Nanobody design against a bacterial transketolase C-terminal domain-containing protein

Target sequence: MTSTDRYQKEEPFKIGKAIKYREGSDITIISTGIMLDESLKAAGELEKQGVSAELLHIHTIKPIDKEAIIASAAKTKHVITVEEHSIIGGLGSAVAEVLSENQPAKLRRIGTNDRFGVSGKMDELLDLFELRAHRIISTANELLGHRVTS

Starting nanobody, numbered sequentially along the chain: QVQLQESGGGLVQAGGSLRLSCAASGRTSSIAVVGWFRQAPGKEREFVAAISWYPGNTYDADSVKGRFAISRDNAKNTVYLQMNSLKPEDTAVYYCAANYYYYLPIREEDVDYWGQGTQVTVSS

Predicted structure:
Amino acid sequence: MTSTDRYQKEEPFKIGKAIKYREGSDITIISTGIMLDESLKAAGELEKQGVSAELLHIHTIKPIDKEAIIASAAKTKHVITVEEHSIIGGLGSAVAEVLSENQPAKLRRIGTNDRFGVSGKMDELLDLFELRAHRIISTANELLGHRVTS
Amino acid sequence: QVQLQESGGGLVQAGGSLRLSCAASGRTSSIAVVGWFRQAPGKEREFVAAISWYPGNTYDADSVKGRFAISRDNAKNTVYLQMNSLKPEDTAVYYCAANYYYYLPIREEDVDYWGQGTQVTVSS
């Protein structure tokens, strides 16, 4: 069950402005499109593991909220982007450009890896592309140099 | 670990108002949503309202919609429940509740932290 299915009120939206869903200090997760729900799940689980995750949701890539990205990266130094499209030419590329010009940080990009012509139900597509909370969590721990307890 | 402390309960006449407060302390960055449940004598605990720390999205139960308003002050780590047009049926112990996950509304089984509760009594 996705967390967004439980809202009564429309989320705030301004063109070119990110929406913060979680404040954190260890890692920044930046999501776009349908990846908000899986990113919210991942951030909650990371907090239970003792990792303080910041979550920014970006509705517009052109223009992108450079100020929010820079401020968050300056604080956490570790950034993950999550999108349901190819990381080339999308959110991940735009964030990489902002970081490289303004606030260097370690970056990992999660997306569909340039697959073509795939259609289906949302849950099936997310599974096919491994765009689930567990991928975000594992990527975060790898980026932070944390060992998985298991 | 998060501690939740309710305040603002008491006795009020029907039609009156009260404002409940829930102060959070400890690792408050770990919680995504804070809300209120209530339990009347002999009844199951029921969801009342919830709000996300960020960006401040709210959800109200149908039984209180239009009469209760939930809000937050992130600087004080405090959530408020403004209760207006109170009815005797609103008499209950009100519990602050929080969870790690971004659920609106909060289901009782999903609550990660509970407060101790504050009594609200509405007399006719």

All structures and outcomes here were computed, and none rests on a binding measurement.

Step 1. Y103E and P105E changed two CDR3 residues that had no steady contact with the target. In terms of predicted binding, the pair was an improvement over the starting design and was carried forward. Neither glutamate made a steady contact, though binder Tyr101 gained packing on target Glu45. Added negative charge near target Arg6 may have helped, but the contacts explained little.

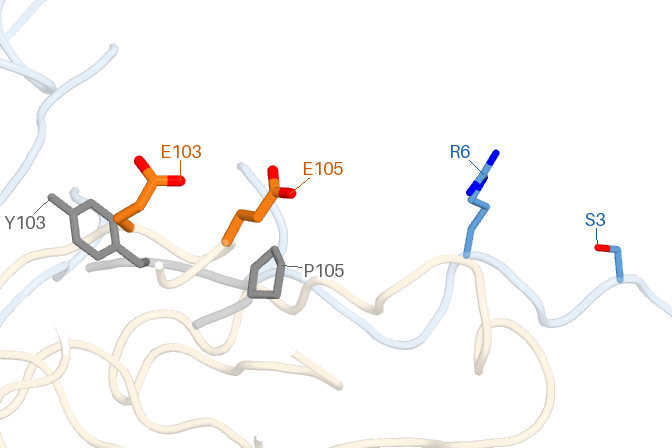
Y103E and P105E near target Ser3 and Arg6, with old side chains gray, new ones orange and target residues blue. Each close-up shows one of several predicted models, with close polar atoms joined by dashes; the discussion ignores those that don't recur across predictions.

Step 2. Y54N replaced a CDR2 tyrosine that packed on target Lys20, Tyr21, Arg22 and Glu23 and hydrogen-bonded to Glu23. The substitution pushed predicted binding downward. Asn54 packed only on Tyr21, probably being too small to cover this strand and the adjoining loop.

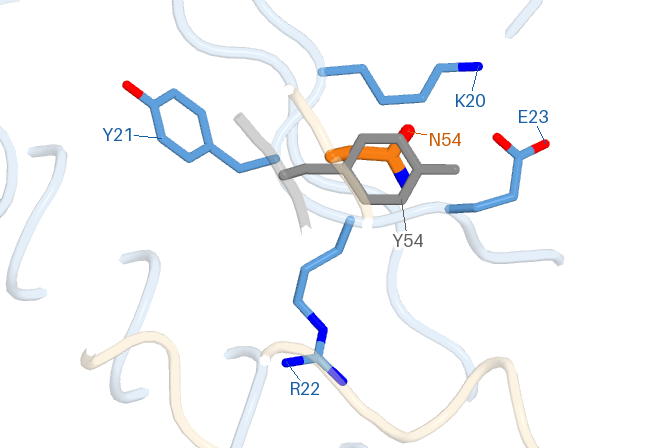
Y54N beside target Lys20, Tyr21, Arg22 and Glu23.

Step 3. Y54I put a branched hydrophobic residue in place of the same tyrosine. Modelled binding was worse than that of the best design so far. Ile54 still packed on target Lys20, Tyr21 and Glu23, but lost Arg22 and the hydrogen bond. Hydrophobicity alone apparently could not replace a flat ring.

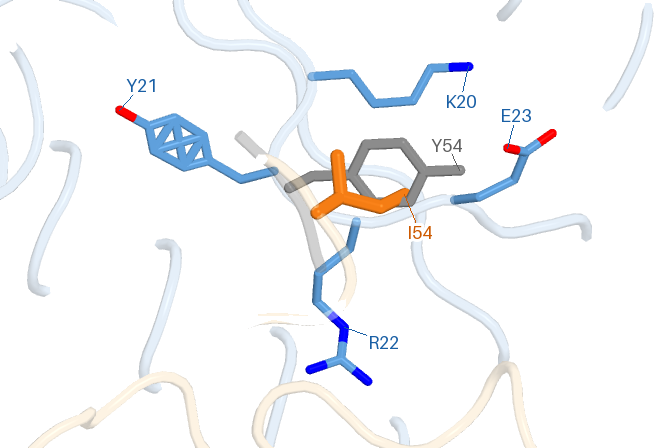
Y54I beside target Lys20, Tyr21, Arg22 and Glu23.

Step 4. Y54E placed an acid where the ring had lain across target Lys20 to Glu23. For predicted binding, this was a large setback. The complex could not be modelled with confidence, so the cause was uncertain. Loss of the ring and repulsion from target Glu23 were both plausible.

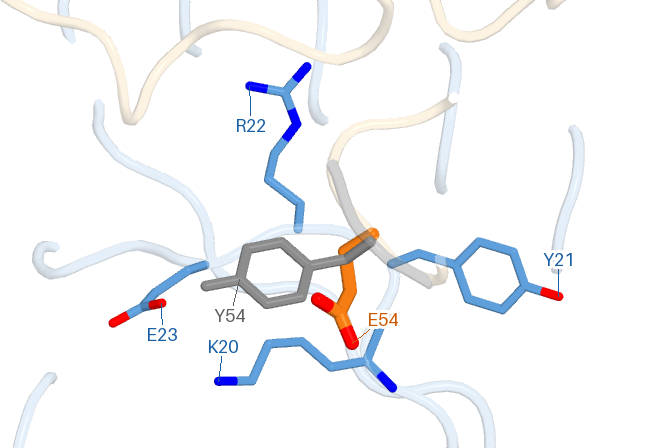
Y54E laid onto the earlier design's pose, with target Lys20 to Glu23.

Step 5. Y101E replaced a CDR3 tyrosine that lay against Gly44, Glu45 and Lys48 of a target helix and hydrogen-bonded to Glu45. It lowered predicted binding. Glu101 formed a salt bridge with Lys48, which apparently did not repay the lost packing and hydrogen bond.

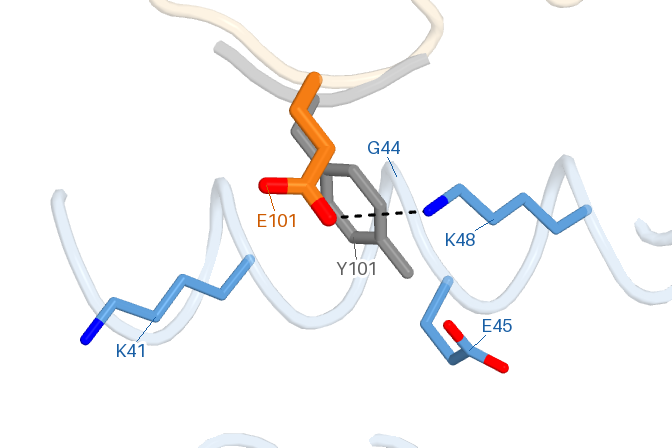
Y101E beside target Lys41, Gly44, Glu45 and Lys48.

Step 6. N57L changed a CDR2 asparagine that only grazed target Lys9, Glu10 and Tyr21. Computed binding was on par with that of the best design so far, and the leucine was not kept. Leu57 packed on target Thr4, Tyr7 and Lys9, while salt bridges appeared from binder Arg72 to target Glu10 and from binder Glu105 to target Arg6. Why these brought no gain was unclear.

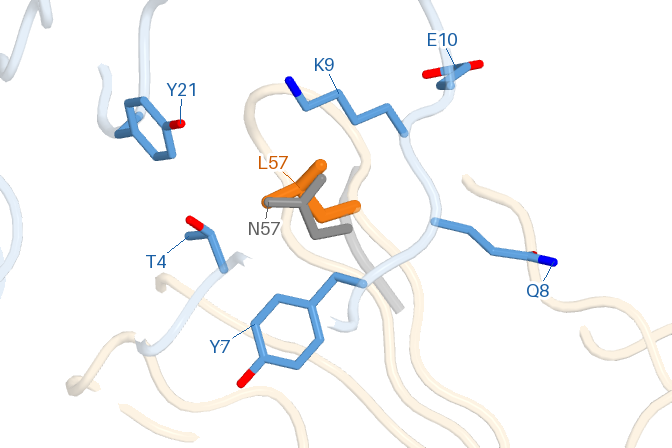
N57L among target Thr4, Tyr7, Gln8, Lys9, Glu10 and Tyr21.

Step 7. S30P and Y54F came together. Ser30 in CDR1 had packed on target Glu47 and made a backbone hydrogen bond to target Arg22, while Tyr54 held target Lys20 to Glu23. In terms of predicted binding, the pair was a large step backward. Pro30 kept the serine's contacts, whereas Phe54 lost the Arg22 packing and the hydrogen bond to Glu23. Binder Tyr100 left target Glu47, and binder Asn57 and Thr58 gained hydrogen bonds to the backbone of target Glu11 and Lys9, respectively. The binder may have shifted, but this step could not separate the substitutions.

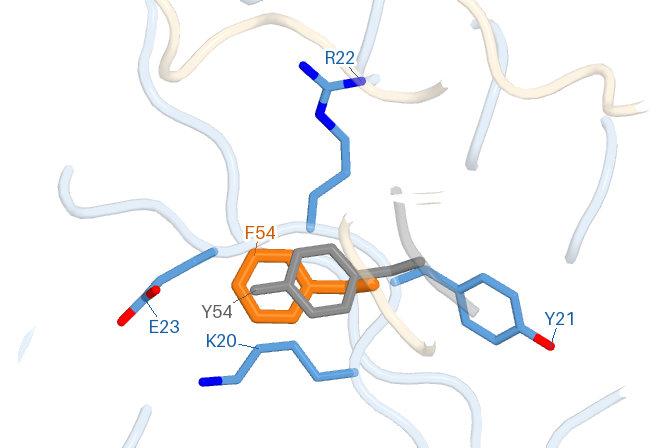
Y54F beside target Lys20, Tyr21, Arg22 and Glu23.

Step 8. T58S and Y101P changed a CDR2 threonine without steady contacts and the tyrosine on target Gly44, Glu45 and Lys48. Together they pushed predicted binding sharply downward. Ser58 made backbone hydrogen bonds with target Gln8 and Lys9, but Pro101 merely brushed target Arg22, Gly44 and Lys48. Losing the ring and constraining CDR3 was a likely cause, although neither substitution was tested alone.

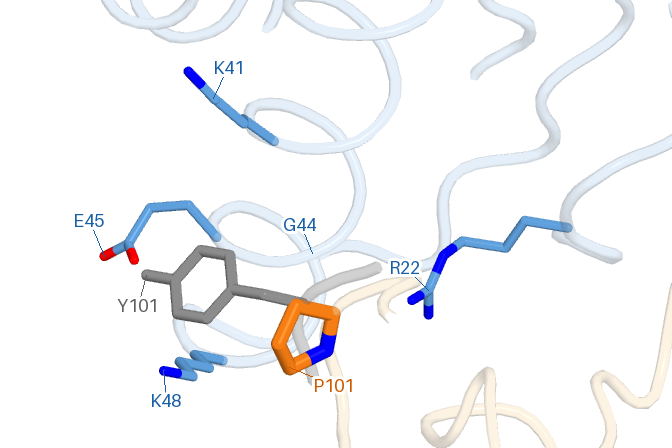
Y101P beside target Arg22, Lys41, Gly44, Glu45 and Lys48.

Step 9. N57D gave a negative charge to the position that lightly touched target Lys9, Glu10 and Tyr21. Predicted binding was far better than that of the best design so far, and Asp57 was carried forward alongside Glu103 and Glu105. It packed on target Tyr7 and Lys9 and formed a salt bridge with Lys9. Binder Tyr102 gained packing on Tyr7, binder Leu104 made a backbone hydrogen bond to it, and framework Arg72 paired with target Glu10. That last pairing had also appeared with Leu57, so the charge match with Lys9 and the closer hold on Tyr7 were likelier explanations.

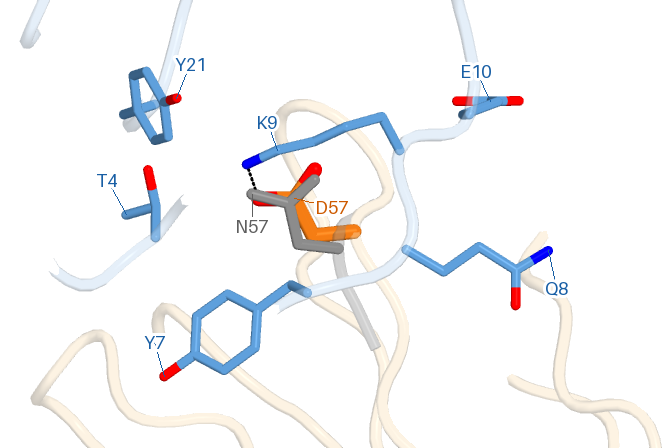
N57D among target Thr4, Tyr7, Gln8, Lys9, Glu10 and Tyr21.

Step 10. P55Y and D57E enlarged two CDR2 residues: the proline on target Ile19 and Tyr21, and the aspartate on target Tyr7 and Lys9. For modelled binding, this was a major loss. No reliable placement of the binder emerged. The extra bulk may have disrupted the loop's fit, but neither substitution could be singled out.

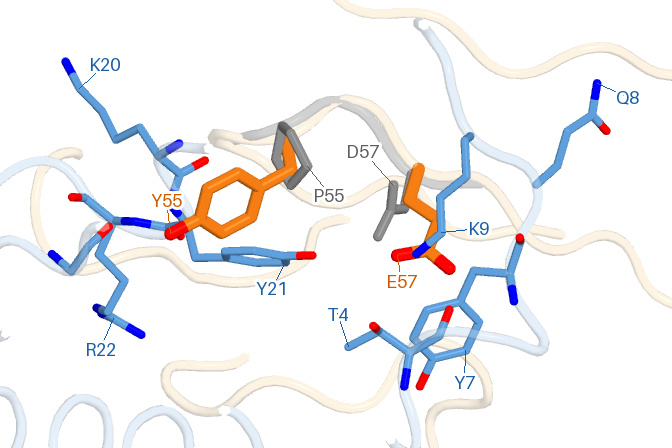
P55Y and D57E laid onto the earlier design's pose, with target residues including Tyr7, Lys9 and Tyr21.

Step 11. Y101L and E103I put aliphatic side chains into CDR3. Tyr101 had rested on the target helix, and Glu103 by now had a salt bridge with target Arg6 and a hydrogen bond to target Tyr7. The pair drove predicted binding far down. Leu101 reached only target Gly44, and Ile103 packed on Arg6 and Tyr7 without the polar bonds. Binder Asp57 and Tyr59 lost their packing on Tyr7, and binder Thr58 lost a backbone hydrogen bond with target Gln8. Both substitutions may have contributed.

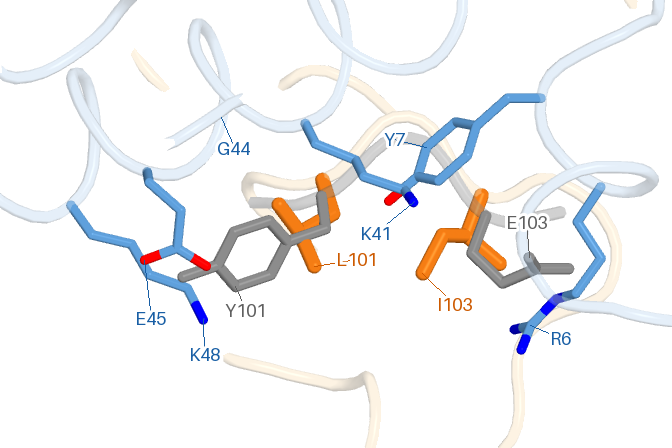
Y101L and E103I with target Arg6, Tyr7, Lys41, Gly44, Glu45 and Lys48.

Step 12. R27N replaced the CDR1 arginine that formed a salt bridge with target Glu47. Expected binding was worse than that of the best design so far. Asn27 made no steady contact, presumably lacking both the reach and the charge.

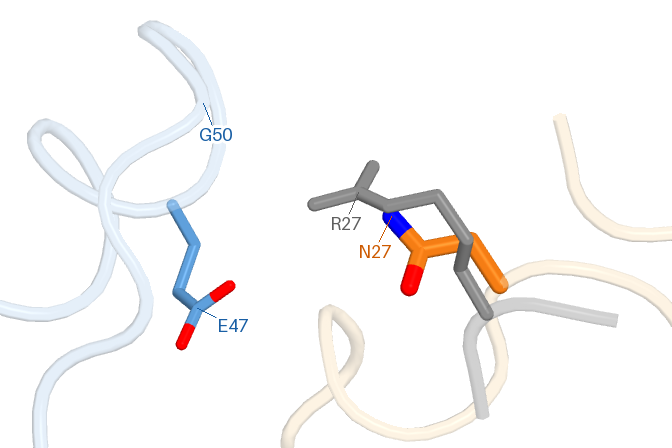
R27N near target Glu47 and Gly50.

Step 13. Y54K swapped in a flexible, positive side chain for the ring on target Lys20, Tyr21 and Glu23. In terms of predicted binding, it was a large step backward. The modelled pose was too uncertain to yield contacts. Since glutamate had fared similarly, the site seemed to tolerate neither charge in place of the ring.

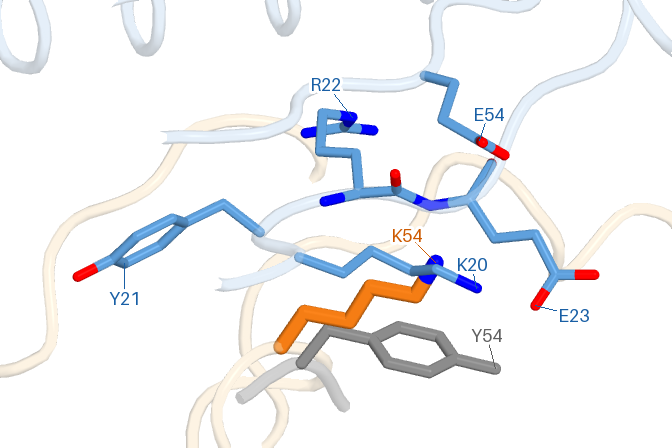
Y54K laid onto the earlier design's pose, with target residues including Lys20 to Glu23.

Step 14. G56R added a long side chain at a CDR2 glycine that just brushed target Gln8 and Glu10. It pushed computed binding steeply downward. Arg56 packed on Glu10 and formed a salt bridge with it, but binder Arg72 lost its own bridge there and binder Asp57 lost its packing on target Tyr7. The arginine probably displaced an existing partner and may have strained the loop.

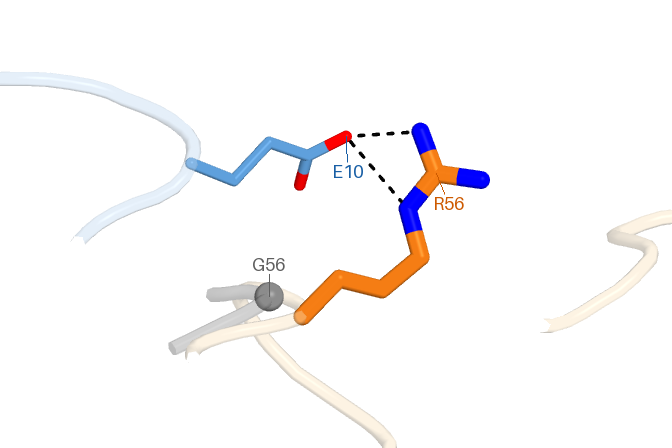
G56R beside target Glu10.

Step 15. Y54F, this time alone, removed the hydroxyl from the tyrosine that packed on target Lys20, Tyr21 and Glu23 and hydrogen-bonded to Glu23. Predicted binding was on par with that of the best design so far, which kept its tyrosine. Phe54 preserved the packing without the hydrogen bond, suggesting that the ring mattered most. This pointed to S30P, or the combination, as the problem in step 7, although that design lacked Asp57.

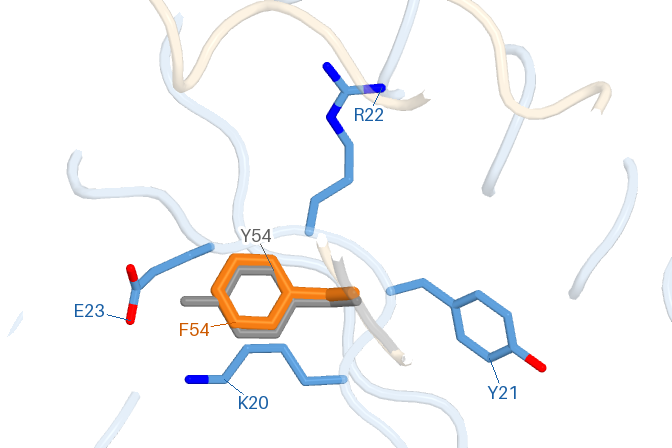
Y54F beside target Lys20, Tyr21, Arg22 and Glu23.

Step 16. Y54N again replaced the ring on target Lys20, Tyr21 and Glu23, now with Asp57 present. For predicted binding, it was a step backward. Asn54 once more packed only on Tyr21, so Asp57 apparently did not remove the need for the ring.

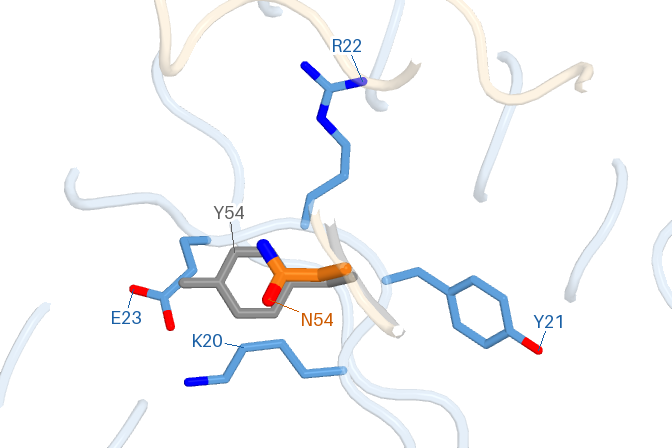
Y54N beside target Lys20, Tyr21, Arg22 and Glu23.

The best design overall came from step 9 and carried N57D, Y103E and P105E. It had a confidently modelled interface and was predicted to bind far better than the start.

Final sequence: QVQLQESGGGLVQAGGSLRLSCAASGRTSSIAVVGWFRQAPGKEREFVAAISWYPGDTYDADSVKGRFAISRDNAKNTVYLQMNSLKPEDTAVYYCAANYYYELEIREEDVDYWGQGTQVTVSS

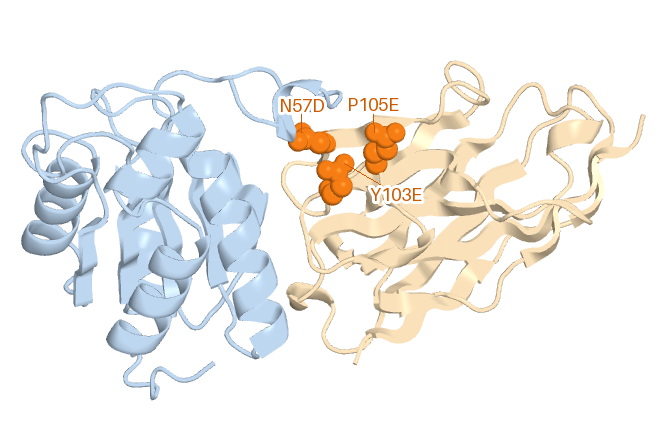
The final complex, with the target pale blue, the binder pale orange and side chains that differ from the start as orange spheres.

Against this target, the predictions favored acidic binder residues facing the basic ones near the target's N-terminus: Asp57 at Lys9, and Glu103 and Glu105, introduced only as a pair, at Arg6. They also favored an aromatic ring at binder position 54 over target Lys20, Tyr21 and Glu23, with the hydroxyl optional, as well as Tyr101 on the target helix and Arg27 opposite target Glu47. Binder Tyr59, Arg72, Tyr100, Tyr102 and Leu104 also carried the interface but were never varied.

The predictions disfavored small, aliphatic or charged residues at binder position 54, glutamate at 101 and arginine in place of Gly56. Pairs containing Pro30, Pro101, Leu101 with Ile103, or Tyr55 with Glu57 also fared poorly. New salt bridges were favored when they added to the interface, but not when they cost a well-packed ring or an existing ion pair.